Scientist: The target is a copper chaperone from Desulfurella: MRVYVSGMSCQHCKIAVEKAFLAIEGVESVNVNLEDAYADVILKSKVEDKKFSDALVDTAYEVVKIEK

The starting binder is a nanobody, numbered sequentially: QVQLVESGGGVVQPGRSLRLSCAASGFTGRLYDVGWYRQAPGKQRELVARISLVRDRINYADSVKGRFTISRDNSKNTMYLQMNSLKPEDTAVYYCAALIERSNGKVRYHWGQGTQVTVSS

In silico complex, binder last:
């Protein structure tokens, strides 16, 4: 699945978003593309889309679209 | 073609104010957010302020909270950054940017050319 995230501008931002998504139960891997503003997420079990938005709620980053 | 043009940069003394403008033209597609980013020499680009158009939220970098204000004027298709109480560490090239979904479904940031802000005594 591909999760589009606004507010990412640097490698530090990439690492922060990767860590936040990897902490979600059922997420196997996360690979952020800064240029195109998305995270490619591989799941090992079902995860509700809301979990990704919730993971960033207290940050400057925001999930704007999820593409499955 | 989407074009973003920054203006309002300059050289100012610490404690003074500047107002940056970002004029947008050629918008085609869905706009998700608009914002200001900055890059100092030898450093990575960082978020300064953004407006989410999807969730109607404004976010600021911690280093600028209480000093900087982002705003939009939809009638002029223009975004602003009011920068008060400027510090030498605010010295950077400031970029406006917009996150846009094109008709083919691709989402990408579009960037302006940048405007230099220098804060020195």
């Amino acid at each position: 699945m591909r999760v589009y995230v606004s507010g990412m501008s640097c490698q530090h931002c990439k690492i922060a978003v990767e860590k936040a998504f990897l902490a979600i139960e059922g997420v196997e891997s996360v690979n952020v593309n800064l240029e195109d503003a998305y995270a490619d997420v591989i799941l090992k079990s079902k995860v509700e889309d809301k979990k990704f938005s919730d993971a960033l709620v207290d940050t400057a980053y925001e999930v704007v679209k999820i593409e499955k | 073609q989407v074009q973003l043009v920054e203006s309002g940069g300059g050289v100012v003394q610490p404690g003074r104010s500047l107002r940056l403008s970002c004029a947008a033209s050629g918008f085609t597609g869905r706009l998700y957010d608009v914002g200001w980013y900055r890059q100092a020499p030898g450093k990575q680009r960082e978020l300064v302020a953004r407006i989410s158009l999807v969730r109607d939220r404004i976010n600021y970098a911690d280093s600028v909270k209480g000093r900087f204000t982002i705003s939009r004027d939809n009638s002029k298709n223009t975004m602003y950054l009011q920068m008060n109480s400027l510090k030498p560490e605010d010295t950077a090239v400031y970029y406006c940017a917009a996150l846009i979904e094109r008709s083919n479904g691709k989402v990408r940031y579009h960037w302006g050319q940048g405007t230099q802000v220098t804060v020195s005594s």

Every structure here is modelled, and every binding effect is predicted rather than measured.

The first candidate has isoleucine in place of Val107 and arginine in place of Tyr109, both in the binder's CDR3 loop. The valine rests on target Tyr4; the tyrosine touches target Ala37 and hydrogen-bonds to target Gly7's backbone. Is it a stronger binder?

Colleague: No, it is predicted to be weaker. No reliable pose emerges to explain why.

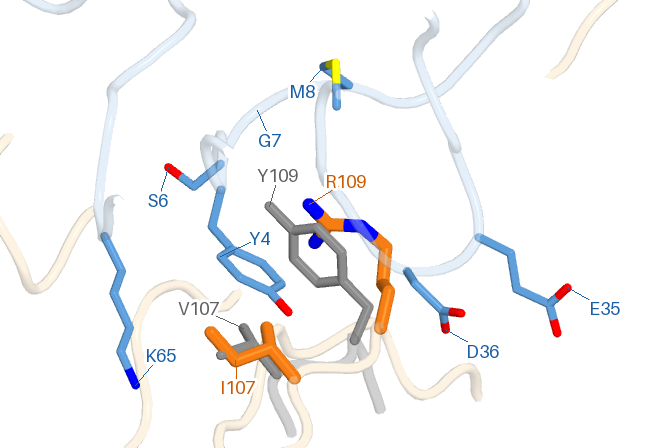
Isoleucine in place of Val107 and arginine in place of Tyr109 (old gray, new orange), with target Tyr4 and Gly7 (blue). Here and below, any dashes link polar atoms that lie close in one sampled model; the text goes by what most predictions agree on, which may be fewer bonds.

Scientist: Does the hold change with serine in place of that same Tyr109, plus valine in place of Glu101, which salt-bridges target Lys65?

Colleague: Yes, the modelled hold loosens. Placement is uncertain, but losing a charge pair and an aromatic contact may hurt.

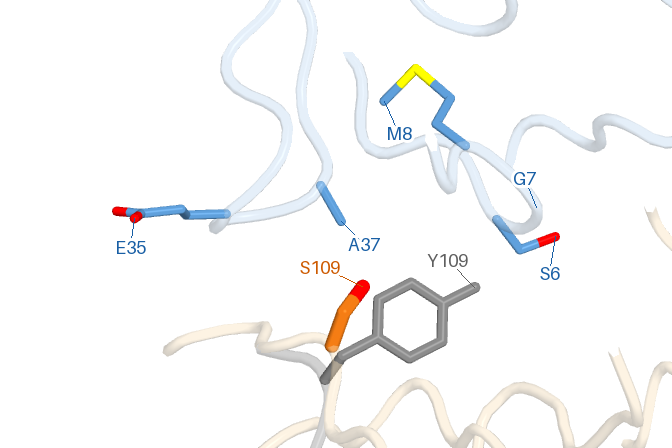
Serine in place of Tyr109, with target Gly7 and Ala37.

Scientist: Binder Tyr32 lies against target Val64, and binder Val54 grazes target Glu62. What happens to affinity with glutamate in place of Tyr32 and asparagine in place of Val54?

Colleague: Predicted affinity falls, with no dependable pose. Glutamate may be a poor neighbour for the target's nonpolar valine.

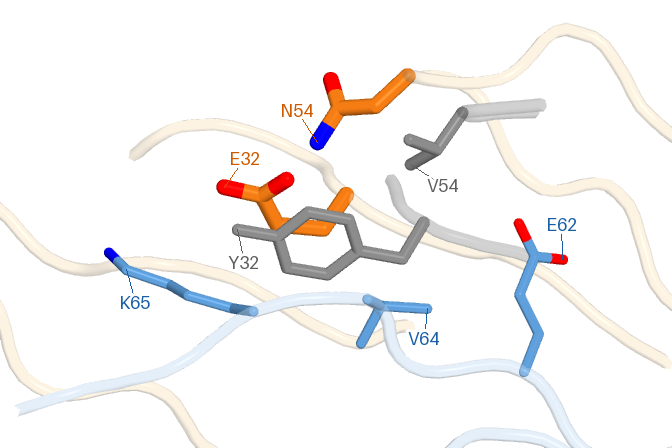
Glutamate in place of Tyr32 and asparagine in place of Val54, with target Glu62 and Val64.

Scientist: Take valine in place of Leu99, which touches target Ser6, and glutamate in place of Gly105, which skims target Lys65. Better, worse or tie?

Colleague: Worse, by prediction. The contacts are unresolved; shorter reach or a less flexible CDR3 could be responsible.

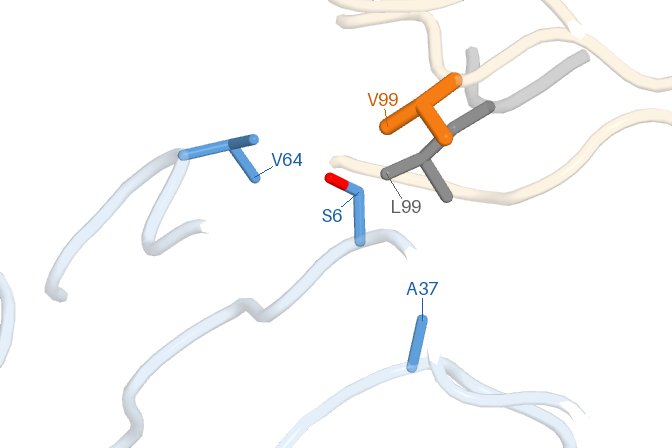
Valine in place of Leu99, with target Ser6, Ala37 and Val64.

Scientist: Does the binder attach better with methionine in place of Tyr32, on target Val64, and arginine in place of Tyr109, on target Gly7 and Ala37?

Colleague: Yes, it is predicted to, and becomes the running best. Binder Met32 spans target Val64 and Lys65, while binder Arg109 keeps the alanine contact and hydrogen-bonds to the backbones of target Met8 and Leu34. Binder Arg57 gains a salt bridge to target Glu62, and binder Gly105 a backbone hydrogen bond to target Lys65. Flexible reach probably helps, though neither substitution is isolated.

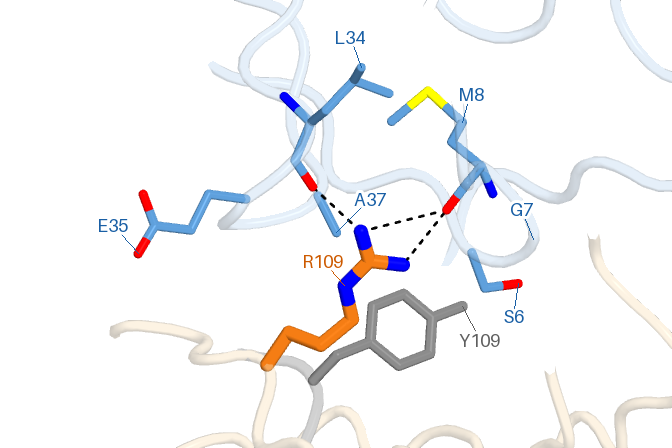
Arginine in place of Tyr109, with target Met8, Leu34 and Ala37.

Scientist: Next come alanine in place of Arg55, which bonds to target Ser53 and Glu62, and tryptophan in place of Gly105, now bonded to target Lys65. Is this stronger than the running best?

Colleague: No, computed binding is weaker, and the pose is unsettled. Lost polar contacts or added bulk might explain it.

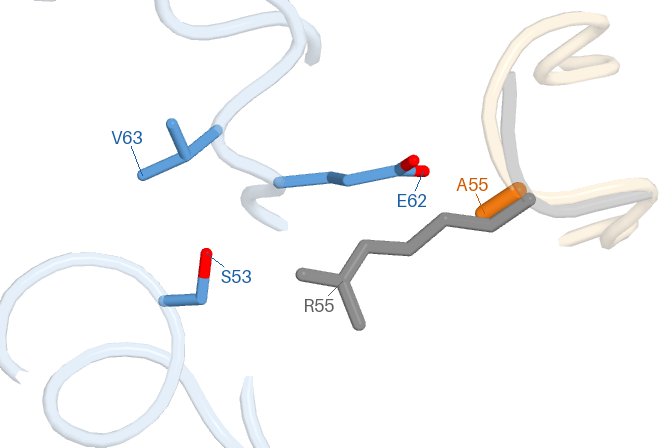
Alanine in place of Arg55, with target Ser53 and Glu62.

Scientist: In CDR2, Ser52 hydrogen-bonds to target Glu62, Arg57 engages that glutamate and target Tyr61's backbone, and Asn59 brushes target Thr59 and Ala60. Does the hold change with asparagine in place of Ser52, threonine in place of Arg57 and phenylalanine in place of Asn59?

Colleague: Yes, the predicted hold is far better, and all three carry forward. Binder Asn52 and Thr57 both touch and hydrogen-bond to target Glu62, and binder Phe59 covers target Ala60. Binder Asn52 and Arg55 bond to target Val63's backbone, and framework Leu47 meets target Gly7. The closer fit plausibly outweighs losing a salt bridge and CDR3 contacts with target Ser6 and Lys65.

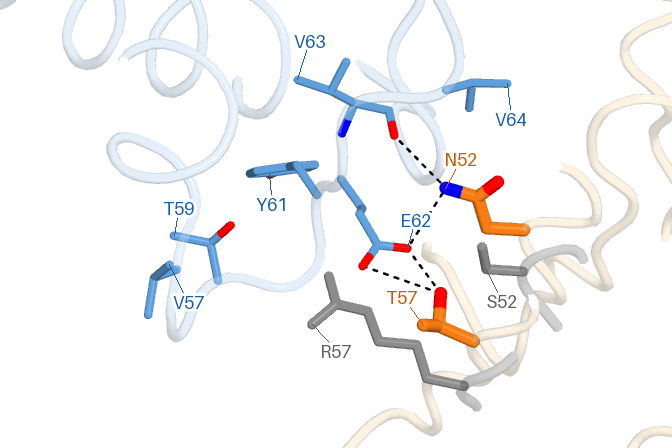
Asparagine in place of Ser52 and threonine in place of Arg57, with target Glu62, Val63 and Val64.

Scientist: What happens to affinity with tryptophan in place of Phe59, on target Ala60, and tyrosine in place of Arg109, now bonded to target Met8, Leu34 and Asp36?

Colleague: Computed affinity falls sharply, without a trustworthy pose. Tyrosine probably cannot reproduce arginine's hydrogen bonds, and tryptophan may be too large.

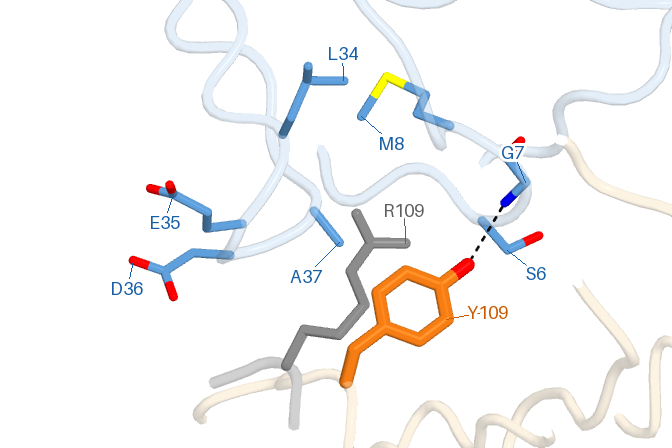
Tyrosine in place of Arg109, with target Met8, Leu34 and Asp36.

Scientist: How would you tag arginine in place of Lys106, which has no lasting target contact, with isoleucine in place of Val107, on target Tyr4?

Colleague: Better, as predicted binding goes, so both are kept. Binder Arg106 still lacks a steady partner, binder Ile107 stays on the tyrosine, and binder Arg30 approaches the like-charged target Lys65. These contacts don't explain the gain. Binder Ile107 and Arg109 together lost in the first candidate, so context apparently matters.

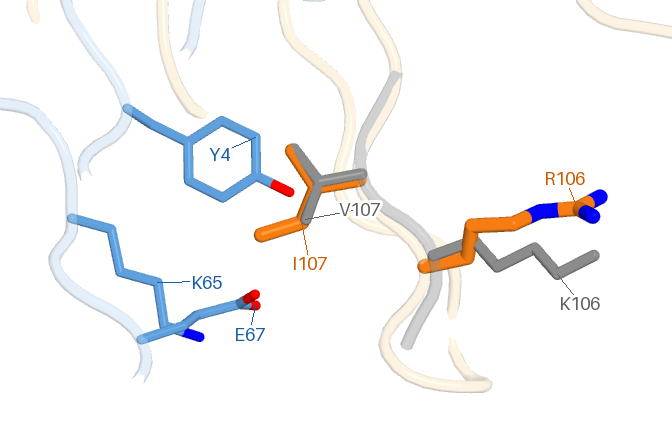
Arginine in place of Lys106 and isoleucine in place of Val107, with target Tyr4 and Lys65.

Scientist: Does attachment improve with tyrosine in place of Arg55, on target Glu62 and Val63, and tryptophan in place of Leu99, now against target Tyr4 and Val64?

Colleague: No, modelled attachment is far poorer. No clear arrangement appears; either ring could crowd the interface.

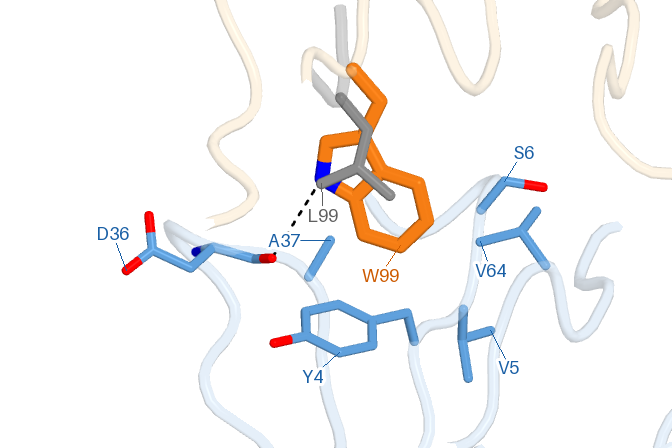
Tryptophan in place of Leu99, with target Tyr4 and Val64.

Scientist: Consider alanine in place of Val54, on target Val64; histidine in place of Gly105, just reaching target Glu67; and tyrosine in place of Arg109, bonded to target Met8, Leu34 and Asp36. Is that stronger?

Colleague: No, it is expected to be much weaker. The alanine keeps its contact, the histidine finds no steady partner, and the tyrosine retains only target Ala37. Binder Arg55 leaves target Val63, and binder Leu47 leaves target Gly7. New salt bridges to target Glu35 and Glu62 seemingly cannot offset the lost hydrogen bonds.

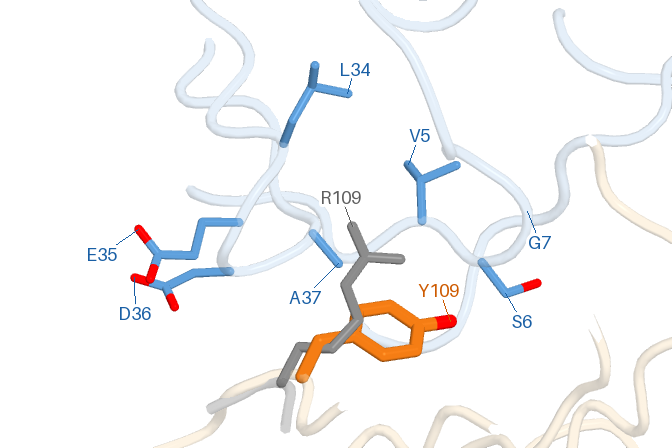
Tyrosine in place of Arg109, with target Leu34, Asp36 and Ala37.

Scientist: Does the hold differ with asparagine in place of Phe59, on target Ala60, and leucine in place of Glu101, paired with target Lys65?

Colleague: Yes, much of the predicted hold goes. The geometry is uncertain, but removing both ring and charge likely costs useful contacts.

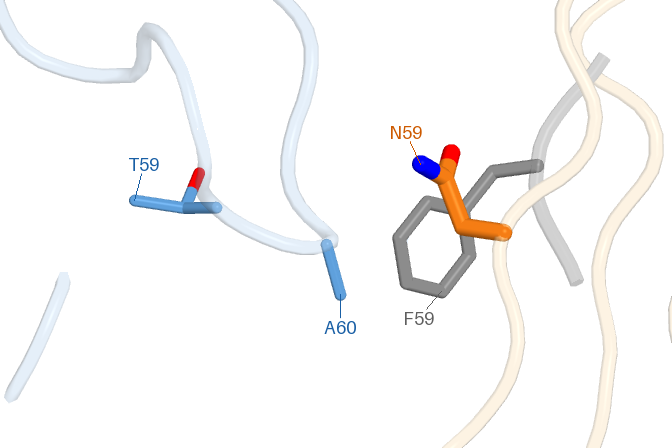
Asparagine in place of Phe59, with target Thr59 and Ala60.

Scientist: Binder Val54 and Leu99 touch target Val64, the leucine also meets target Tyr4, and binder Arg108 grazes target Asp36. What does affinity do with isoleucine in place of both Val54 and Leu99, and lysine in place of Arg108?

Colleague: Predicted affinity holds steady, so the running best stays. Binder Ile54 and Lys108 keep their predecessors' contacts, while binder Ile99 shifts to target Ala37. Similar chemistry seems tolerated, despite some lost contact with target Val63 and Asp36.

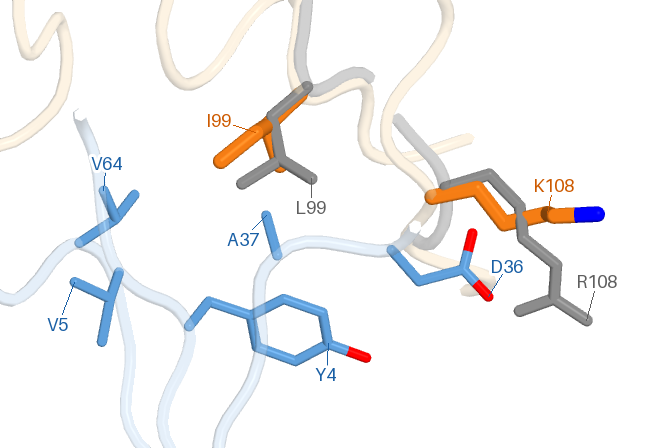
Isoleucine in place of Leu99 and lysine in place of Arg108, with target Asp36 and Ala37.

Scientist: Binder Arg50 salt-bridges target Glu62 and hydrogen-bonds to target Ser6 and Ala60. Better, worse or tie for glutamate in place of Arg50, plus serine in place of Arg109, bonded to target Met8, Leu34 and Asp36?

Colleague: Far worse in the predictions, with no settled pose. Glutamate would presumably repel target Glu62, and serine lacks arginine's reach.

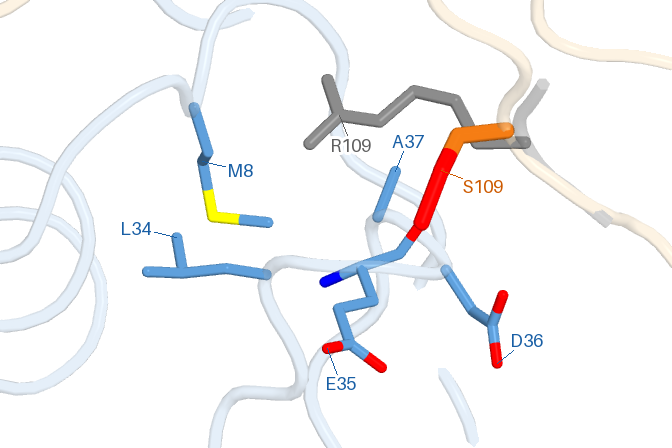
Serine in place of Arg109, with target Met8, Leu34 and Asp36.

Scientist: Is attachment better with methionine in place of Arg55, bonded to target Val63; tryptophan in place of Glu101, paired with target Lys65; and histidine in place of Arg108, skimming target Asp36?

Colleague: No, computed attachment is much worse. New contacts can't be assigned, but losing the hydrogen bond and salt bridge may contribute.

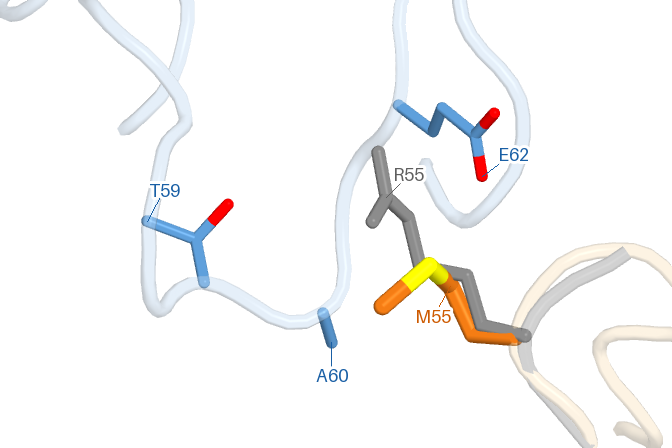
Methionine in place of Arg55, the old binder overlaid on the new pose, with target Thr59, Ala60 and Glu62.

Scientist: Binder Asn52 and Arg55 engage target Glu62 and Val63, and binder Phe59 covers target Ala60. Is binding stronger with aspartate in place of Asn52, serine in place of Arg55 and proline in place of Phe59?

Colleague: No, predicted binding is far weaker, and placement is unreliable. Aspartate could repel the target's glutamate, while proline might distort the binder's strand.

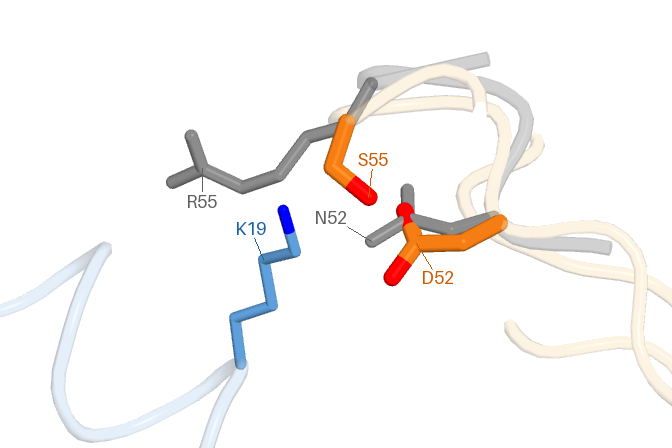
Aspartate in place of Asn52 and serine in place of Arg55, the old binder overlaid on the new pose, with target Lys19.

Scientist: Binder Met32 touches target Val64 and Lys65. Does the hold change with tyrosine in place of Met32, plus asparagine in place of Phe59 and leucine in place of Glu101, partners of target Ala60 and Lys65?

Colleague: Yes, the modelled hold drops greatly, leaving no credible pose. The latter two substitutions already lost heavily together, so tyrosine's share is unclear.

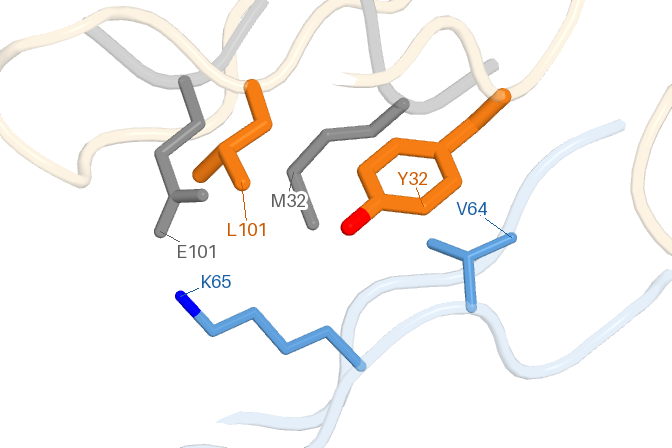
Tyrosine in place of Met32 and leucine in place of Glu101, with target Val64 and Lys65.

Scientist: Which design is best overall?

Colleague: The one carrying Met32, Asn52, Thr57, Phe59, Arg106, Ile107 and Arg109. Its interface is confidently modelled, and it is predicted to bind far better than the start: QVQLVESGGGVVQPGRSLRLSCAASGFTGRLMDVGWYRQAPGKQRELVARINLVRDTIFYADSVKGRFTISRDNSKNTMYLQMNSLKPEDTAVYYCAALIERSNGRIRRHWGQGTQVTVSS

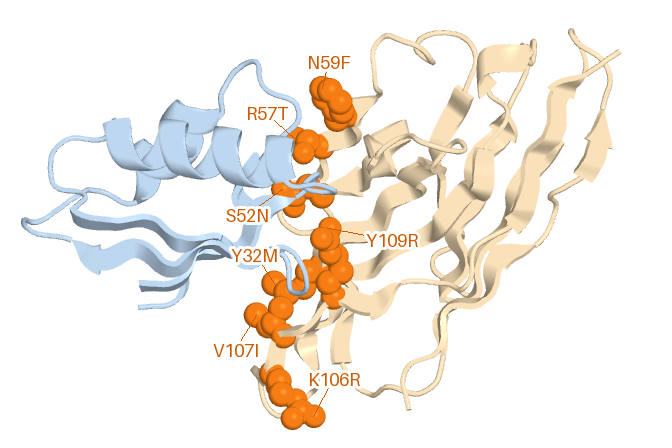
The final complex, target pale blue and binder pale orange, with substituted side chains as orange spheres.

Scientist: What does this target want from a binder?

Colleague: The predictions favor hydrogen-bond donors that reach its exposed backbone: binder Arg109 at target Met8 and Leu34, and binder Asn52 and Arg55 at target Val63. They favor surrounding target Glu62 with binder Arg50 and the neutral, polar Asn52 and Thr57, and pairing target Lys65 with an acid at binder position 101.

Nonpolar packing completes the modelled fit: binder Phe59 on target Ala60, and medium-sized side chains at binder positions 32, 54, 99 and 107 over target Val64 and Tyr4.

They disfavor acids near target Glu62 or Val64, tryptophan at the positions tried, and stripping away those polar contacts. Since every candidate combines substitutions, each single-position preference remains an inference.